User: The target is the ComK protein from Anaerococcus: MDKVVAILPTIIKGVGIGCEVYTNKKVFVDRRSCEVFLKHMACERSISVKLMHKNIREILKVSRNLPYCIDAFNVFFPFKINQTENDDFRRGFVNCYYVRDIKNSTIILKNGMTLSSLNRDRALKNNFNNASKIMYMKFARDMAKMRRSMDFIDEIAL

The starting design is a 63-residue minibinder: MSEEDKLYAYFYKDAEFRRKVLRMFSFREEYQEAGGKDPEVKAKLKQAVIDARDYQAELEERL

Computed backbone of the complex, before any changes:
Amino acid sequence: MDKVVAILPTIIKGVGIGCEVYTNKKVFVDRRSCEVFLKHMACERSISVKLMHKNIREILKVSRNLPYCIDAFNVFFPFKINQTENDDFRRGFVNCYYVRDIKNSTIILKNGMTLSSLNRDRALKNNFNNASKIMYMKFARDMAKMRRSMDFIDEIAL
Amino acid sequence: MSEEDKLYAYFYKDAEFRRKVLRMFSFREEYQEAGGKDPEVKAKLKQAVIDARDYQAELEERL
Repeated sequence: MDKVVAILPTIIKGVGIGCEVYTNKKVFVDRRSCEVFLKHMACERSISVKLMHKNIREILKVSRNLPYCIDAFNVFFPFKINQTENDDFRRGFVNCYYVRDIKNSTIILKNGMTLSSLNRDRALKNNFNNASKIMYMKFARDMAKMRRSMDFIDEIAL
Repeated sequence: MSEEDKLYAYFYKDAEFRRKVLRMFSFREEYQEAGGKDPEVKAKLKQAVIDARDYQAELEERL
């Protein structure tokens, strides 16, 4: 599966608001809005977004701009890309893992791509830091779980 | 301190540990994409798990 780097709102003629999905290999358009696309990614892994966001709210102690945690390599945070009243067109989402730097209201990605935001640096960095905490906790949990499996094998292996 | 809490702290503090763990998870993803049947990828995954464990032990000795 191609690695999703960013999910940006777009207008599709004759359909409405969908998203452009940027991967490490290509860009494609999906007829679903950014958040419906993220929900689809979660559902493919049997993850409830409602439960996901409930848990993240409790961990981070915040109620707005919550990241989506699909798995350890796919934690997405929101940023404002368009000035509009339409929530589906206002925000894009970026994979925390691929962020190299944030400066001058611009998200700079590890592949050199840049994403201009209407958020100020402080708001962008806050969203990035929140997503990074969730990513690190997911890595730590997955690592401990994998090690328990390997420790069992090592105990009985030759 | 739980194993998860300890690992979170090391992730936060140590860039090389992050790199080793990310490499391990990349091989796990590759192994799963191959249907869990590719013995070459399984061997790489096992080695990556060992490498991260060994690095953590070195890190803990420095702390």

Reply: Every structure here is a prediction, and each effect on binding comes from a computed interface score rather than an experiment.

User: The first trial is p.Phe25Tyr, in the binder's second helix. What happens?

Reply: The mutation is inferior by the score. Phe25 lies against the target's Phe73, Phe139, Asp142, Met143 and Met146, whereas the tyrosine variant has no reliably predicted pose. The added hydroxyl may be hard to accommodate in this mostly nonpolar patch. The starting sequence remains the working design.

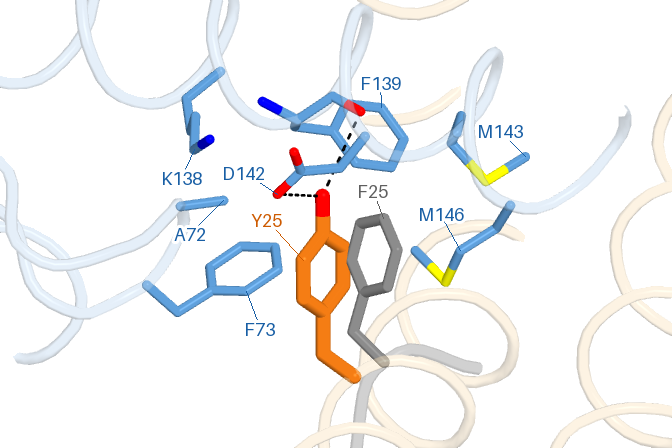
The p.Phe25Tyr site near target Phe73, Phe139, Asp142, Met143 and Met146, with the old side chain gray, the new one orange and target residues blue. Dashes in these pictures mark polar contacts in a single prediction; the text goes by what most predictions agree on, which may be fewer bonds.

User: And p.Phe25Trp?

Reply: The score is about the same, so Phe25 stays. Tryptophan keeps the contacts with target Phe73, Phe139, Asp142 and Met146 but loses Met143. The patch appears to accept a larger aromatic ring without rewarding it.

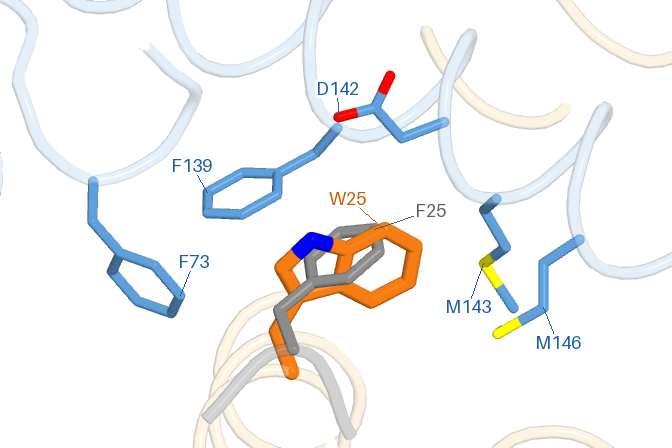
The p.Phe25Trp mutation with target Phe73, Phe139, Asp142, Met143 and Met146.

User: What does p.Glu33Leu do, farther along that helix?

Reply: The calculation is essentially indifferent, and Glu33 is retained. Glutamate hydrogen-bonds to the backbone of target Met1, a residue leucine only grazes. Binder Val21 also loses contact with target Met143. That hydrogen bond seems to contribute little.

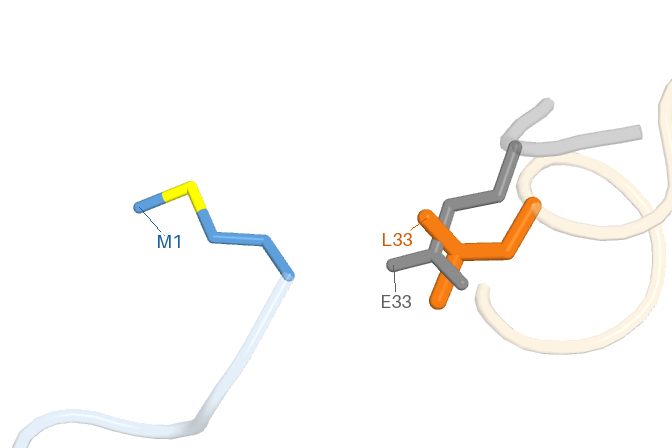
The p.Glu33Leu mutation beside target Met1.

User: How about p.Leu22Ile, also in the second helix?

Reply: It is far superior by the score and enters the working design. Leucine touches target Phe73, Tyr97 and Phe139, while isoleucine in this model touches only Phe139. Elsewhere, binder Glu33 gains a salt bridge to target Lys3. Moving the side chain's branch closer to the backbone may seat the helix better, but the contacts do not readily explain so large a gain.

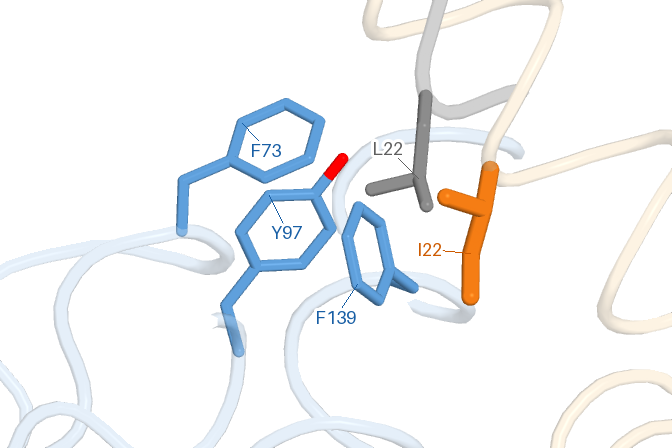
The p.Leu22Ile mutation with target Phe73, Tyr97 and Phe139.

User: What comes of p.Phe25Gly?

Reply: The calculation strongly disfavors it, and it is dropped. Of the patch the ring covers, glycine only brushes target Phe73. Binder Val21 and Ala52 pick up target Phe139 and Met143, respectively, and binder Arg28 pairs with target Asp142, but these do not compensate. Losing the ring probably leaves nonpolar surface uncovered, and glycine also tends to destabilize helices.

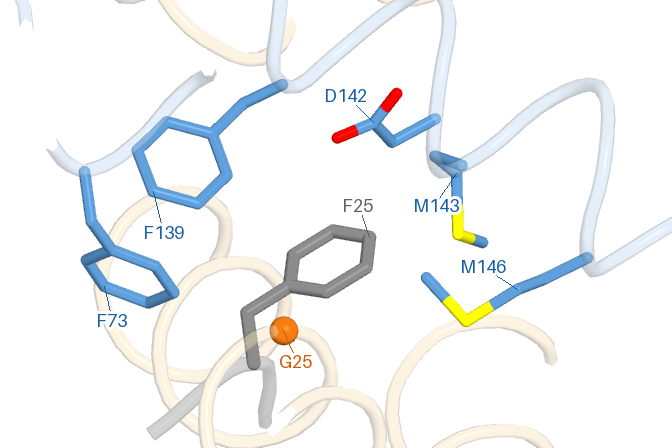
The p.Phe25Gly mutation with target Phe73, Phe139, Asp142, Met143 and Met146.

User: In the first helix, how does p.Leu7Ile fare?

Reply: By the score it is inferior, so Leu7 stays. Both side chains rest on target Ala140, Met143 and Ala144, so the contacts alone do not explain the difference. Isoleucine branches at its beta carbon, which may suit this helical position or the shallow alanine surface less well.

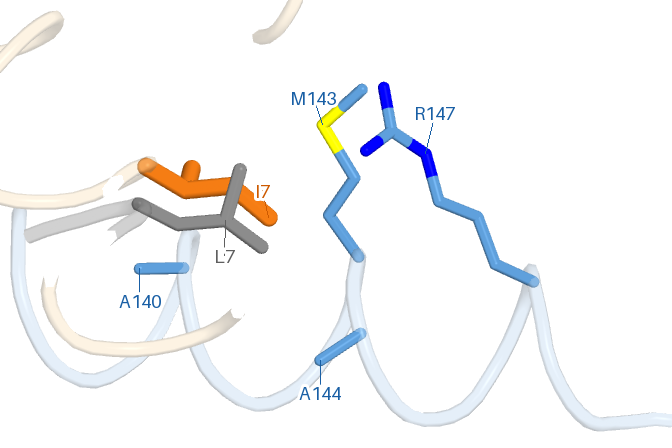
The p.Leu7Ile mutation with target Ala140, Met143, Ala144 and Arg147.

User: And p.Tyr12Ile, in the same helix?

Reply: This mutation is favored by the calculation and joins Ile22 in the working design. Going into this trial, Tyr12 only skims target Lys133 and Tyr136, whereas isoleucine settles against Tyr136. A compact nonpolar side chain may meet that ring more easily than a long aromatic one.

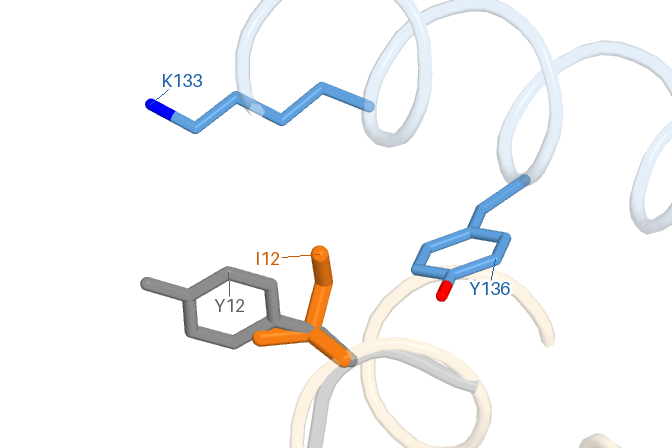
The p.Tyr12Ile mutation beside target Lys133 and Tyr136.

User: What about p.Val49Phe, in the third helix?

Reply: It is inferior to the working design by the score, and Val49 is kept. Valine has no consistent target contact, while phenylalanine reaches target Met146, Arg147, Met150 and Ile156. At target Met143, binder Met24 gains contact and binder Phe17 loses it. The new ring may disturb neighboring packing, so touching more of the target need not improve predicted binding.

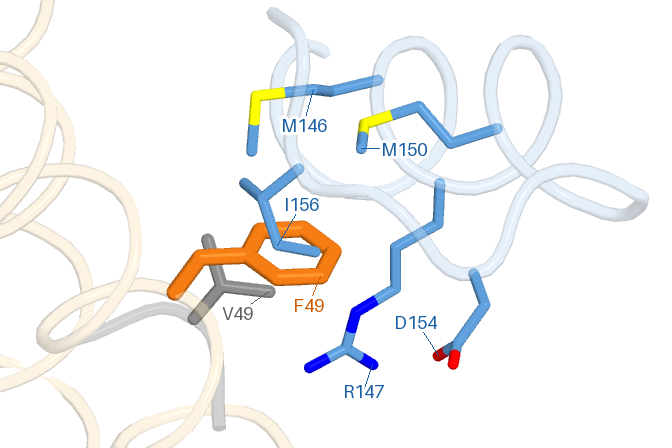
The p.Val49Phe mutation with target Met146, Arg147, Met150, Asp154 and Ile156.

User: What happens with p.Ile22Leu, which restores the starting residue?

Reply: The reversal is strongly disfavored by the calculation, so Ile22 remains. In the current working design, isoleucine contacts target Phe73, Tyr97 and Phe139, and leucine loses Phe73. Binder Ser26 gains a hydrogen bond to target Tyr97 and binder Met24 meets target Met143, while binder Lys46 leaves target Ile156. The preference for isoleucine holds in both directions, suggesting that shape matters even between side chains of equal size.

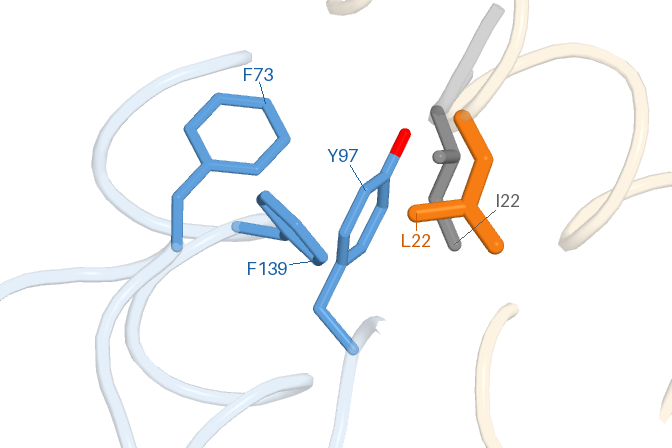
The p.Ile22Leu mutation with target Phe73, Tyr97 and Phe139.

User: How does p.Leu7Arg compare?

Reply: It comes out roughly level by the score and is not adopted. Arginine gives up leucine's contacts with target Ala140, Met143 and Ala144, forms no steady replacements, and the binder shifts. Binder Glu3, Glu4 and Tyr8 lose target Arg147, Arg141 and Tyr136, respectively. Instead, binder Met1 meets target Ile59, binder Tyr8 meets target Ala140, and binder Asp5 forms a salt bridge with target Arg141. The tie probably reflects this different arrangement, and says little about arginine fitting leucine's place.

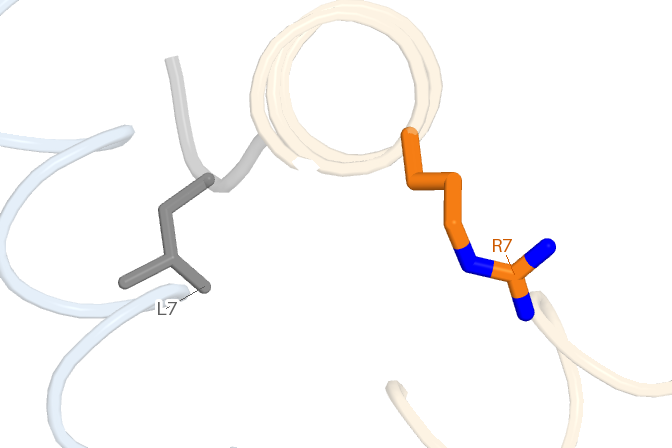
The p.Leu7Arg mutation, with the old binder laid onto the new pose and no target residue close enough to be drawn.

User: And p.Ile22Ser?

Reply: Serine is far inferior by the score and is discarded. It keeps target Tyr97 but loses Phe73 and Phe139, and binder Glu29 also comes away from Phe73. New contacts from binder Glu3 to target Ala144 and binder Met24 to target Met143 do not offset this. A small polar side chain is probably a poor match for this aromatic cluster.

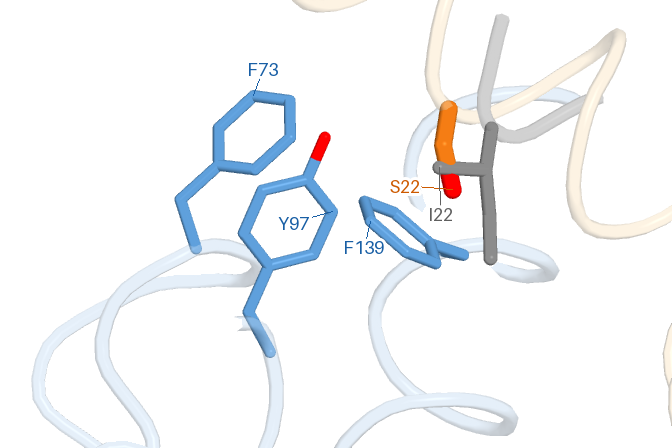
The p.Ile22Ser mutation with target Phe73, Tyr97 and Phe139.

User: What is the result of p.Leu7Val?

Reply: The calculation disfavors it by a wide margin, and Leu7 stays. Valine still touches target Ala140 and Met143 but no longer Ala144, and binder Lys46 loses target Ile156. Valine shares isoleucine's beta branch and is smaller, which could explain its larger penalty in this pose.

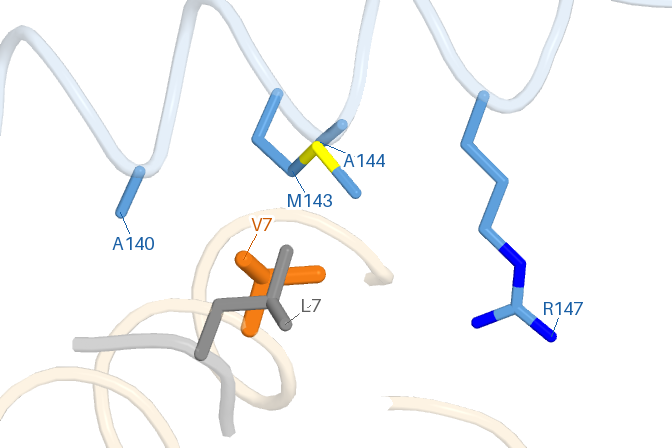
The p.Leu7Val mutation with target Ala140, Met143, Ala144 and Arg147.

User: How about p.Phe25Met?

Reply: Methionine is inferior by the score, leaving Phe25 in place. It holds target Phe73, Phe139 and Asp142 but loses Met143 and Met146. Binder Met24 gains target Met143, while binder Glu4 loses its salt bridge to target Arg141. A flexible chain seems to cover this broad patch less well than a flat ring.

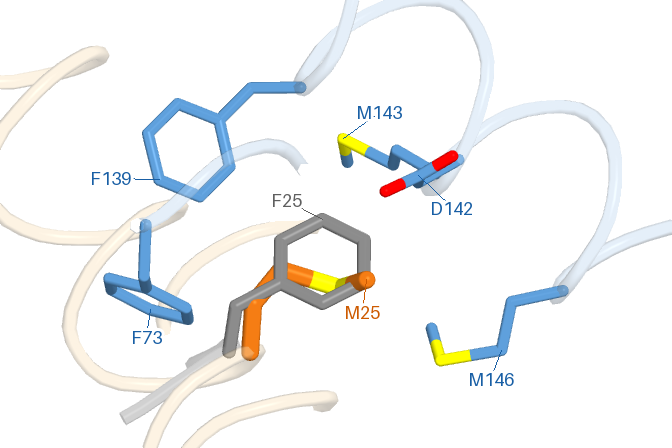
The p.Phe25Met mutation with target Phe73, Phe139, Asp142, Met143 and Met146.

User: What does p.Glu29Leu do, one helical turn along?

Reply: The calculation favors it, and Leu29 becomes part of the working design. Glutamate forms a salt bridge with target Lys3 and lies against target Phe73. Leucine keeps only the Phe73 contact, and binder Ile22 loses touch with that ring. A nonpolar neighbor for Phe73 is apparently worth more than the charge pair, perhaps because salt bridges near the surface compete with water.

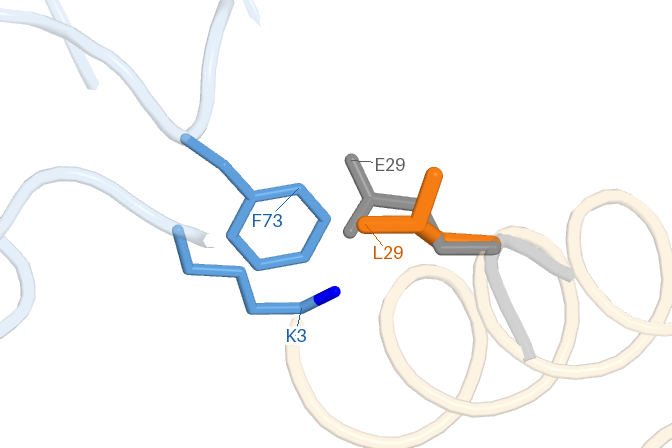
The p.Glu29Leu mutation beside target Lys3 and Phe73.

User: And p.Arg53Trp, in the third helix?

Reply: It is disfavored by the calculation, so Arg53 is retained. Arginine hardly reaches target Arg147, while tryptophan lies against both Arg147 and Met150. The contacts do not explain the loss, though it echoes the outcome of adding an aromatic ring at binder position 49.

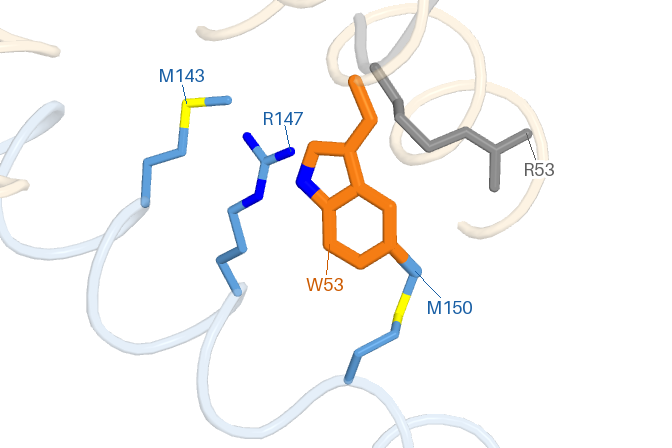
The p.Arg53Trp mutation with target Met143, Arg147 and Met150.

User: How does p.Phe11Met fare, in the first helix?

Reply: Methionine is superior by the score and is carried into the working design. It keeps phenylalanine's contacts with target Tyr136 and Phe139 while giving up Ala140. Binder Tyr8 now hydrogen-bonds to the backbone of target Lys133, and binder Ile12 rests against that lysine. Binder Met24 also gains target Met143, while binder Lys42 loses target Ile156. The slimmer, flexible side chain may let the first helix settle more closely.

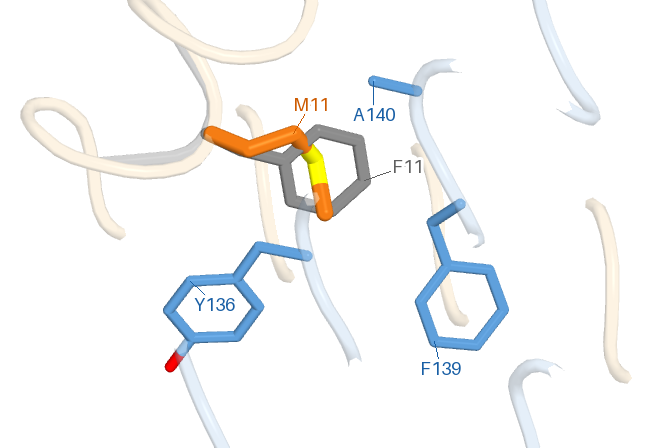
The p.Phe11Met mutation with target Tyr136, Phe139 and Ala140.

User: What about p.Glu4Trp, near the start of that helix?

Reply: The score rates it inferior, and Glu4 stays. Glutamate both lies along target Arg141 and forms a salt bridge with it. Tryptophan touches Arg141 and target Met137 but cannot pair charges, and binder Tyr8 loses its hydrogen bond to target Lys133. The added nonpolar contact probably fails to repay these polar losses.

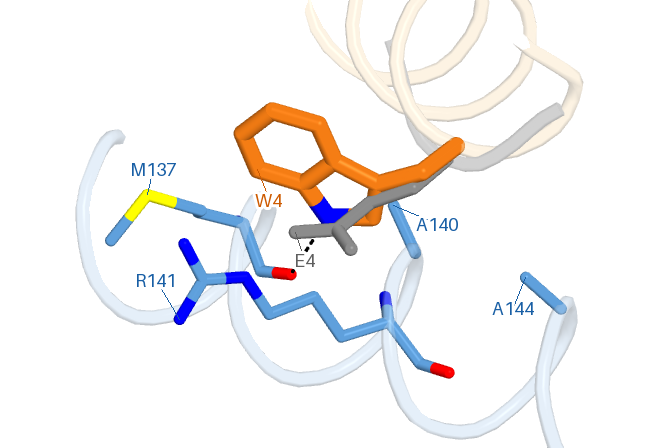
The p.Glu4Trp mutation with target Met137, Ala140, Arg141 and Ala144.

User: And p.Gln56Ser, in the third helix?

Reply: The calculation disfavors it, so Gln56 is kept. Both residues hydrogen-bond to target Arg147. With serine, binder Val21 gains target Phe139, but binder Tyr8 and Ile12 lose their hold on target Lys133. The shorter side chain may keep its bond at the cost of a small adjustment that loosens the first helix.

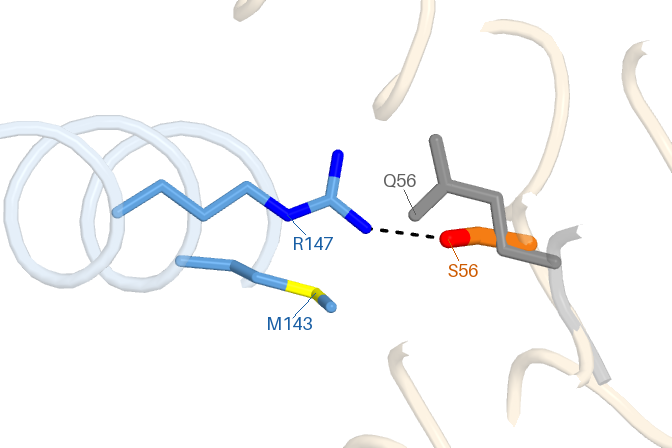
The p.Gln56Ser mutation beside target Met143 and Arg147.

User: Which design is best overall?

Reply: It is the working design carrying p.Phe11Met, p.Tyr12Ile, p.Leu22Ile and p.Glu29Leu. It is far superior to the start by the score, and its interface is predicted with confidence.

Its sequence is: MSEEDKLYAYMIKDAEFRRKVIRMFSFRLEYQEAGGKDPEVKAKLKQAVIDARDYQAELEERL

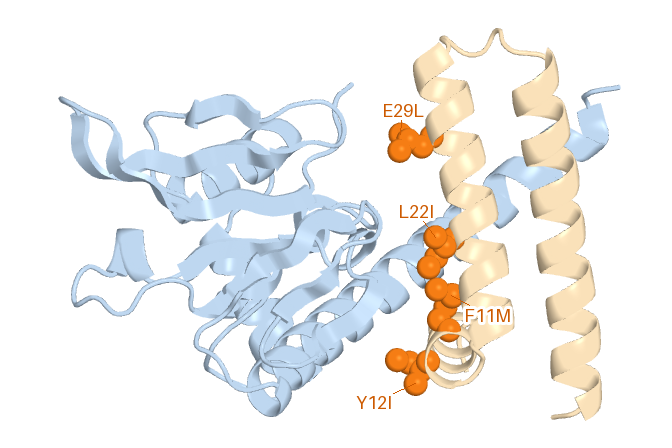
The whole final complex, with the target pale blue, the binder pale orange and side chains that differ from the start as orange spheres.

User: What does this target want from a binder?

Reply: The predictions favor well-fitted nonpolar side chains along the target helix spanning Lys133 to Arg147, and against nearby Phe73 and Tyr97. On the binder's second helix, position 25 calls for phenylalanine, with tryptophan tolerated, across target Phe73, Phe139, Met143 and Met146. Position 22 prefers isoleucine against target Tyr97 and Phe139, and position 29 leucine against target Phe73. On the first helix, the favored choices are Leu7 over target Ala140, Met143 and Ala144, flexible Met11 against target Tyr136 and Phe139, and compact Ile12 by target Lys133.

Around this core, the predictions favor keeping binder Glu4 paired with target Arg141 and binder Gln56 bonded to target Arg147. Binder Glu3 also pairs with that arginine, and binder Tyr8 bonds to the backbone of target Lys133, though neither is tested directly.

The calculation argues against isoleucine or valine at binder position 7, leucine or serine at 22, and tyrosine, methionine or glycine at 25. It also disfavors serine at 56 and the large aromatics tried at 4, 49 and 53, which add contacts yet weaken predicted binding.